# Substitutions in a minibinder against phosphomevalonate dehydratase small subunit

The starting design was a 93-residue minibinder: SREERLRRLRRRLKELLRRGDYERFLETLEEEAVRAREEGSMSDESFREFQEFQSRVRELDLEEYGGLSREEFIEALTEINFDLLERLRRRRQ

Its target was the phosphomevalonate dehydratase small subunit: MQGRGISRGRGTGELLVSPEPISFLSGVDPETGVVVEHDHPLEGQSVTGKVLVFPYGKGSTVGSYVIYALKQNGVAPAAIINQEAEPIIAVGAIIAGIPMVDRLPPEFYKLSPGRKVTVNGDTGEVCLDGETG

All structures and binding effects here were computed, and none is an experimental observation.

The binder met the target with helix 3, helix 4 and the loop between them. From helix 3, Phe53 and Arg56 lay against target Tyr68 and Ile95. The loop set Leu60 on target Ile94 and Ile95, set Leu68 on target Pro87 and Ala90, and made polar contacts with target Arg4 and Arg8. Helix 4 ran from target Pro87 and Val91 across to target Tyr65, Val62 and Leu25, with binder Asp83 hydrogen-bonded to target Thr61. Every substitution below was made in the binder.

Mutant 1. Arg56Leu and Ile80Phe were made together. Arg56 had rested on target Tyr68 and Ile95 and hydrogen-bonded to the Ile94 and Ile95 backbone; Ile80 had touched target Ser64, Ile88 and Val91. The call for the pair was that predicted binding fell sharply. Leu56 kept only target Tyr68, while Phe80 left target Ile88 and reached Tyr65 and Ile95. Lost hydrogen bonds and crowding by the ring may both have contributed.

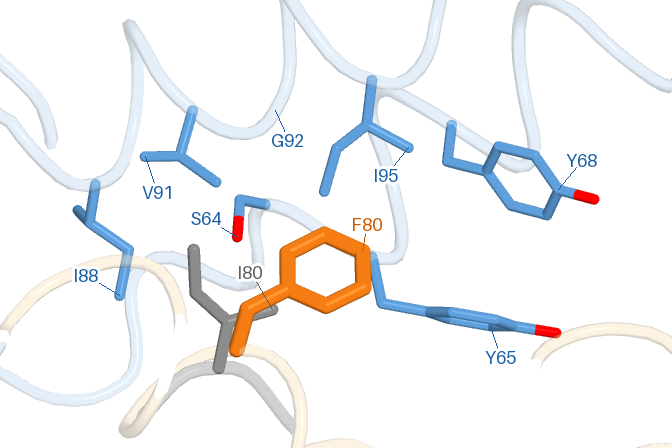
Ile80Phe (old side chain gray, new orange) among target residues (blue) including Ser64, Tyr65, Val91 and Ile95. Only one of the repeated predictions is pictured each time, with dashes for its possible hydrogen bonds; the text goes by what most predictions agree on, which may be fewer bonds.

Mutant 2. Arg56Asn shortened the same arginine, and Leu68Gln replaced the leucine on target Pro87 and Ala90. Modelling placed the mutant far below the running best. Asn56 held only target Ile95, including its backbone, and Gln68 found no stable partner. Asparagine probably lacked reach, and glutamine was likely too polar for its patch.

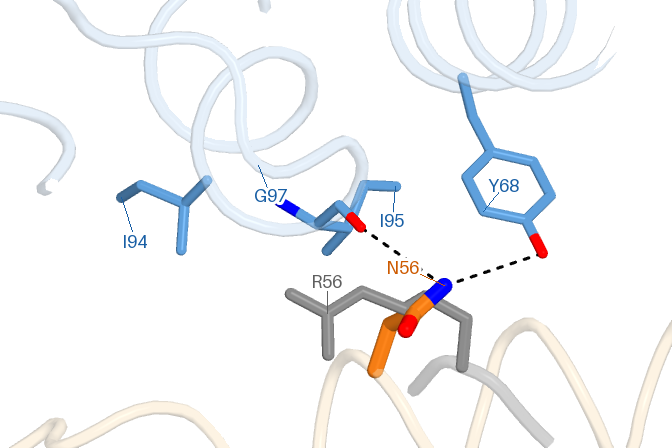
Arg56Asn with target Tyr68, Ile94, Ile95 and Gly97.

Mutant 3. Glu49Pro changed a residue grazing target Tyr65, and Ala76Val one seated on target Pro87 and Val91. Next to the running best, this variant was predicted to bind much worse. Both positions kept their contacts, but others lapsed, including binder Ile80 with target Ile88. Proline may have distorted helix 3, or the branched valine may have wedged helix 4 outward.

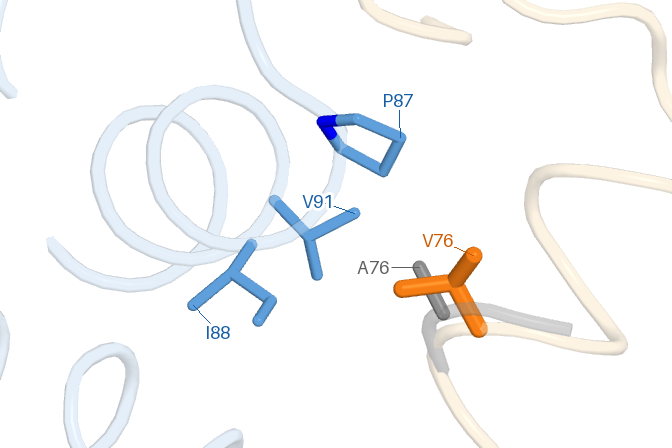
Ala76Val with target Pro87, Ile88 and Val91.

Mutant 4. Arg87Lys altered a side chain lying across target Leu25 and Val62. It left the modelled hold about as it was and was not kept. Lysine touched only target Val62, suggesting that the Leu25 contact added little.

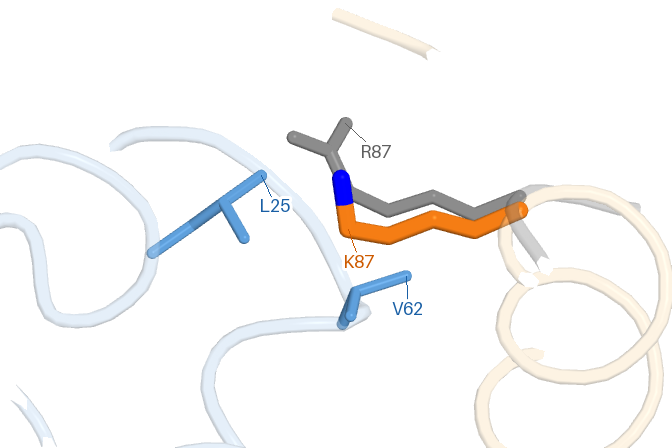
Arg87Lys with target Leu25 and Val62.

Mutant 5. Leu60Ile and Leu68Lys changed two loop leucines, the first on target Ile94 and Ile95, the second on target Pro87 and Ala90. Predicted binding was down by a wide margin. Ile60 kept both partners, Lys68 had none, and the binder shifted. A charge facing a nonpolar patch seemed the likelier cause, though neither substitution was tested alone.

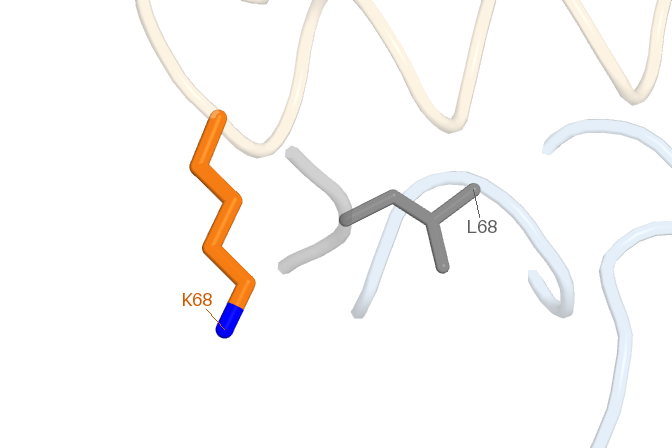
Leu68Lys, with the old binder laid onto the new pose.

Mutant 6. Gly66Glu added a side chain where the loop brushed target Gly5, Ile6 and Ile94. The prediction put it well below the running best. Glu66 scarcely reached target Arg4. Binder Tyr65 settled on target Ile94, but Arg56 lost both hydrogen bonds to the target backbone. Glycine probably allowed a turn or close approach that glutamate could not.

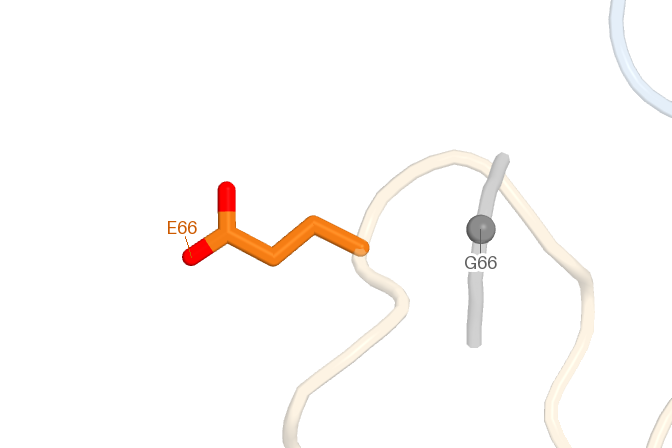
Gly66Glu, with the old binder superposed on the new pose.

Mutant 7. Tyr65Thr replaced the binder's own loop tyrosine, which only skimmed target Ile94. Compared with the running best, it was predicted to bind better, and it was carried forward. Thr65 made equally faint contact, while binder Ala76 gained target Ile88. The contacts explained little; a smaller residue may have let the loop settle.

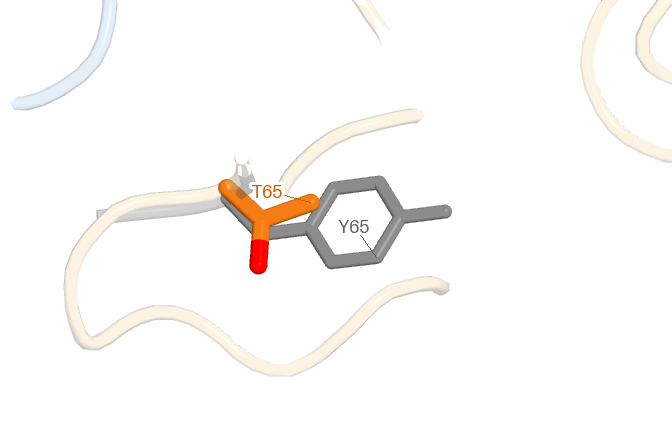
Tyr65Thr in the binder loop.

Mutant 8. Glu45Arg changed a residue with no stable target contact, and Glu64Asp shortened the salt-bridge partner of target Arg8. The expected hold stayed about the same, and neither was retained. Asp64 preserved the bridge, so either acid seemed able to reach. Binder Glu72 lost target Pro87, and binder Ala76 lost target Ile88.

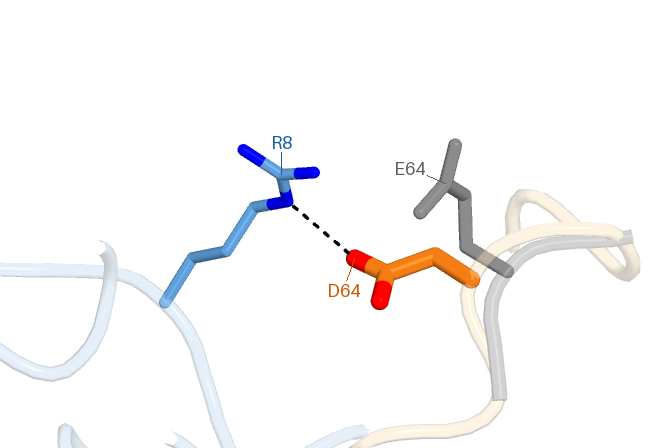
Glu64Asp with target Arg8.

Mutant 9. Glu52Lys, Ser69Thr and Leu88Phe came together. Glu52 had hydrogen-bonded to target Gln72, and the other two had no lasting contact. Computed binding was up, and all three joined the running best. Lys52 merely grazed target Tyr68 and Thr69 stayed clear, but Phe88 met target Tyr65 and binder Val57 reached target Ile95. The new aromatic contact was a plausible source of the gain, though it was never isolated.

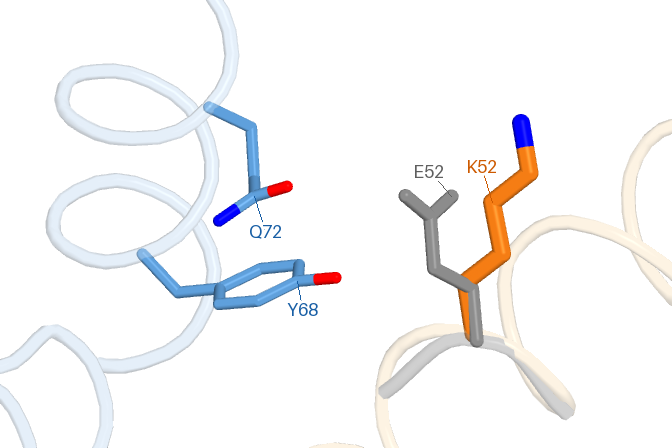
Glu52Lys with target Tyr68 and Gln72.

Mutant 10. Arg56Phe replaced the arginine bonded to the target backbone, and Ile80Leu the isoleucine on target Ser64, Ile88 and Val91. Modelling ranked the pair below the running best. Phe56 lay on target Tyr68 and Gln72 without those bonds, and Leu80 exchanged target Ile88 and Val91 for Tyr65. Hydrophobicity apparently could not stand in for hydrogen-bond donors, isoleucine's shape, or both.

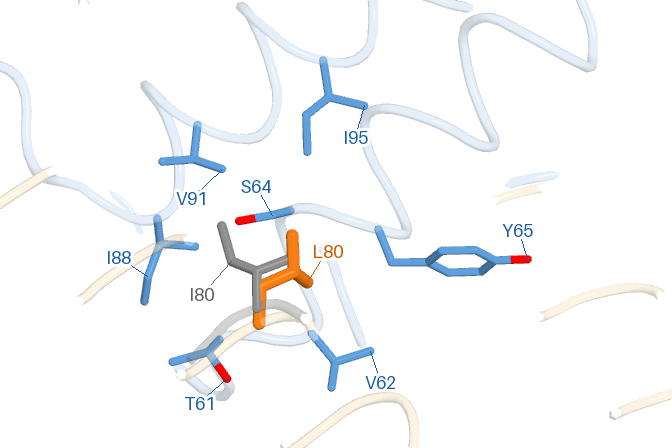
Ile80Leu with target residues including Ser64, Tyr65, Ile88 and Val91.

Mutant 11. Gly67Gln altered a residue whose backbone bonded to target Arg4, and Phe73Val one resting on target Val91. Beside the running best, the variant was expected to bind worse. Gln67 leaned on target Arg4 without the hydrogen bond, and Val73 seemed too short to reach the target. Either loss could have been responsible.

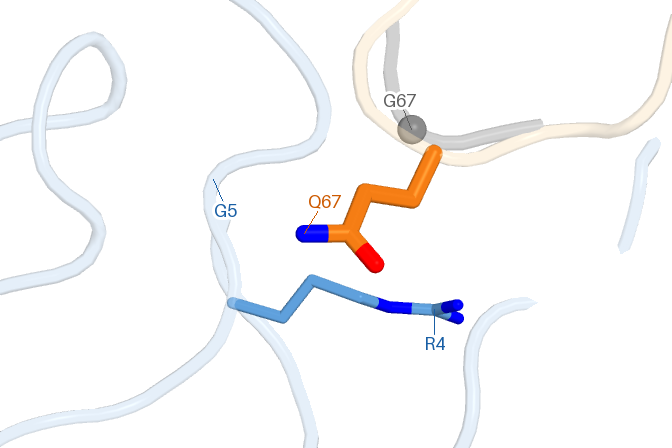
Gly67Gln with target Arg4 and Gly5.

Mutant 12. Phe53Trp, Glu79Gly and Leu84Met were combined. Phe53 had sat among target Tyr65, Tyr68 and Ile95, Glu79 had brushed target Thr61, and Leu84 had touched target Tyr65. They left the predicted hold much looser. All three positions kept their partners and Met84 added target Val62, though binder Val57 lost target Ile95. These contacts hardly explained the drop; glycine may have destabilized helix 4, or tryptophan may have been too bulky.

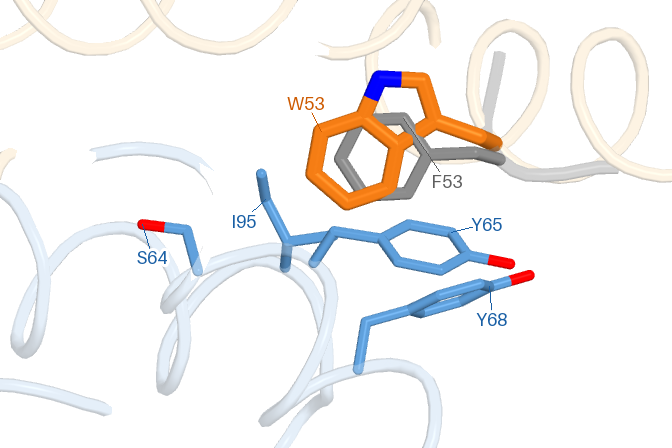
Phe53Trp with target Ser64, Tyr65, Tyr68 and Ile95.

Mutant 13. Ala76Phe and Ile80Tyr changed helix 4 neighbors that together covered target Ser64, Pro87, Ile88 and Val91. The call was a steep fall in predicted binding. The binder could not be placed reliably, so no new contacts could be read. Two large rings probably did not fit this closely packed face.

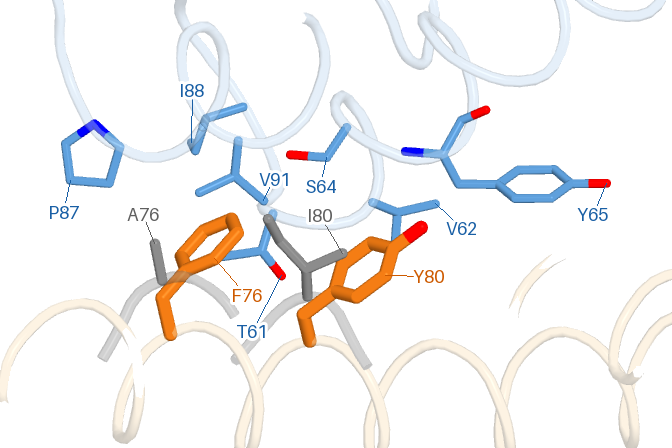
Ala76Phe and Ile80Tyr with target residues including Ser64, Pro87, Ile88 and Val91.

Mutant 14. Phe53Val removed the ring lying among target Tyr65, Tyr68 and Ile95. The calculation placed it below the running best. Val53 reached only target Tyr68, and new contacts elsewhere, such as binder Leu77 on target Val91, did not compensate. The site appeared to favor a side chain broad enough to span all three residues.

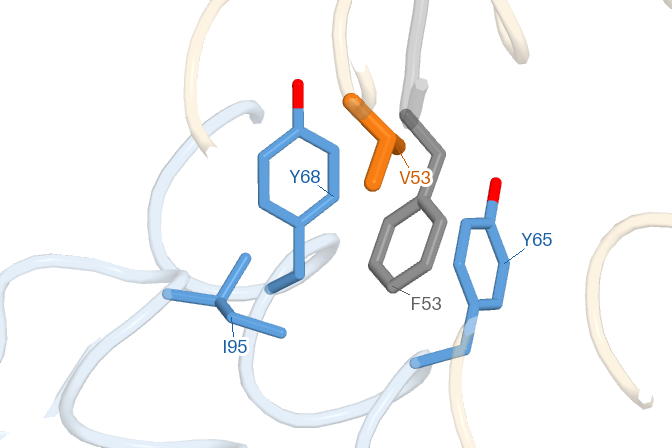
Phe53Val with target Tyr65, Tyr68 and Ile95.

Mutant 15. Ser55Ala changed a helix 3 residue with no regular partner on the target. It was predicted to bind about as well as the running best and was not adopted. Ala55 made no stable contact either, which likely explained the indifference.

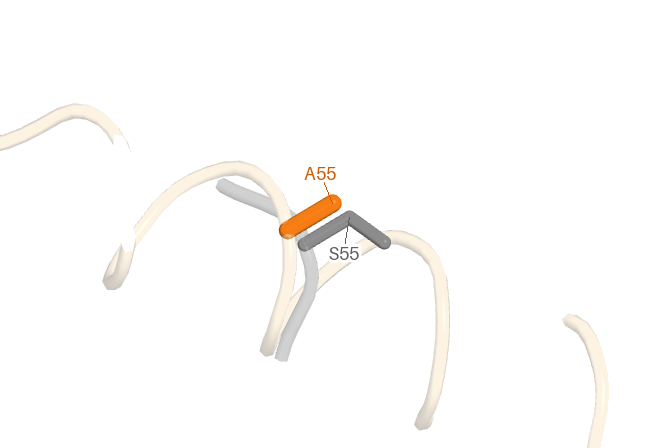
Ser55Ala on binder helix 3.

Mutant 16. Lys14Arg in helix 1 was paired with Glu64Asp. Lys14 was off the interface, and Glu64 no longer held target Arg8 steadily in the running best. The pair left the modelled hold tighter, and both were carried forward. Arg14 stayed off the target, Asp64 bridged to target Arg8, and binder Gly67 formed a backbone-to-backbone hydrogen bond with target Ile6, while binder Arg56 lost its bond to target Ile94. The shorter acid may have drawn the loop in. However, it had brought no gain in mutant 8, where the bridge already existed, and a role for Arg14 was not excluded.

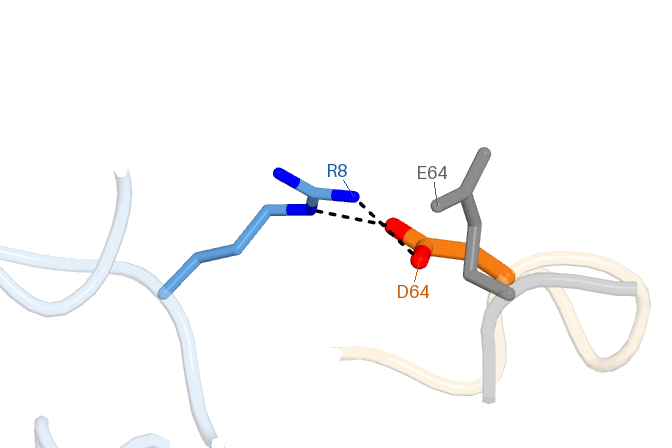
Glu64Asp beside target Arg8.

Mutant 17. Glu79Leu replaced a residue in glancing contact with target Thr61. Predicted binding was flat, and the running best stood. Leu79 remained just as marginal, so the added nonpolar surface probably had little to bury against.

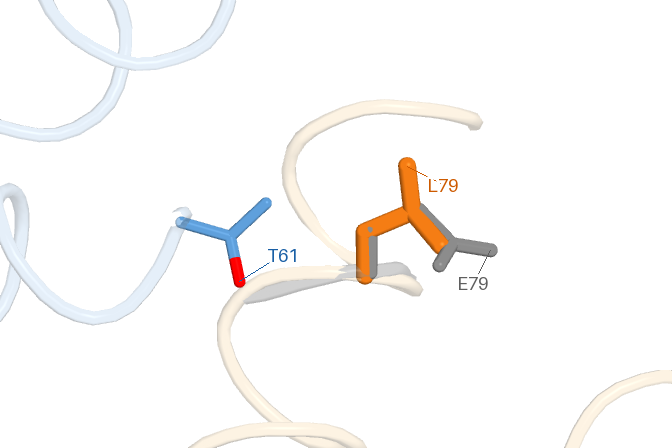
Glu79Leu with target Thr61.

Mutant 18. Phe53Arg, Leu68Arg and Leu84Phe were made together. Phe53 and Leu84 had shared target Tyr65, and Leu68 had covered target Pro87 and Ala90. Modelling put the mutant far below the running best. The binder took a different pose, with Arg53 and Phe84 at target Ile95 and Arg68 salt-bridged to target Glu86. Two charges in the nonpolar face likely made the original arrangement unfavorable.

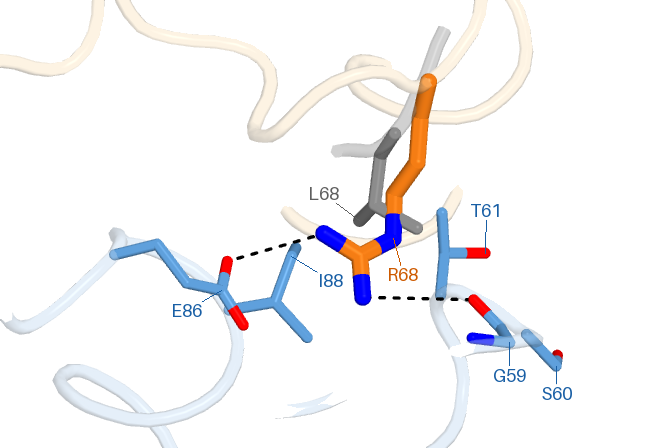
Leu68Arg with target Gly59, Ser60, Thr61, Glu86 and Ile88, the old binder laid onto the new pose.

Mutant 19. Phe82His changed a helix 4 residue that made no lasting target contact. Relative to the running best, it was predicted to bind worse. His82 also stayed off the target; binder Gly67 lost its bond to target Ile6, and binder Arg56 regained its bond to target Ile94. No local contact explained the result, which may have reflected packing within the binder.

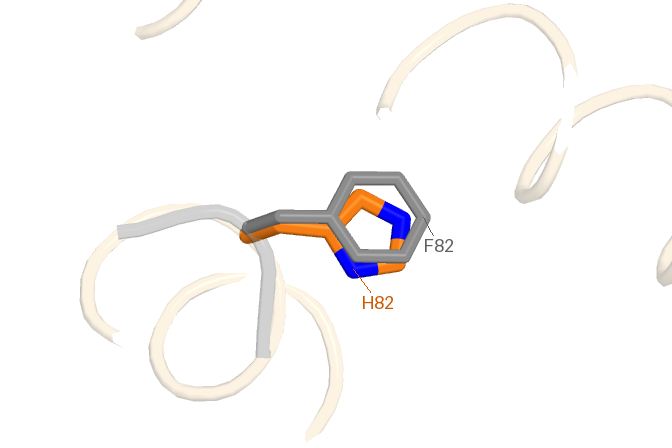
Phe82His on binder helix 4.

The best design overall was mutant 16: SREERLRRLRRRLRELLRRGDYERFLETLEEEAVRAREEGSMSDESFREFQKFQSRVRELDLEDTGGLTREEFIEALTEINFDLLERFRRRRQ

It carried Lys14Arg, Glu52Lys, Glu64Asp, Tyr65Thr, Ser69Thr and Leu88Phe. It was predicted to bind far better than the starting design, with a confidently modelled interface.

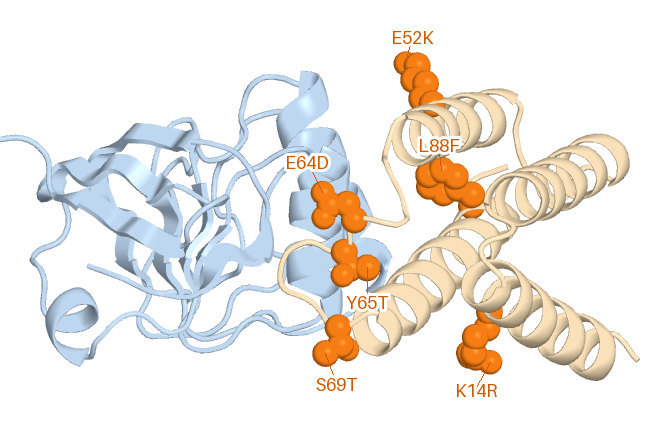
The final complex, with the target pale blue, the binder pale orange and side chains that differ from the start as orange spheres.

The predictions favored a closely fitted nonpolar face on the binder: Phe53 spanning target Tyr65, Tyr68 and Ile95, Leu68 on target Pro87 and Ala90, and Phe73, a small Ala76 and a branched Ile80 around target Val91. Binder Val57 and Leu60 covered target Ile95, while binder Leu84 and Phe88 covered target Tyr65. Around this face they favored polar anchors: a long donor, Arg56, at the target Ile95 backbone, an acid at position 64 for target Arg8, and Asp83 at target Thr61. The binder loop fared best with threonine at 65 and glycines at 66 and 67.

The predictions disfavored polar or charged residues at binder position 68, added bulk at 76 and 80, smaller residues at 53 and 73, replacement of Arg56 or Phe82, and proline or glycine within the contact helices. Many of these preferences rested on combined substitutions and remained inferences. The changes tried singly at binder positions 55, 79 and 87 made little predicted difference.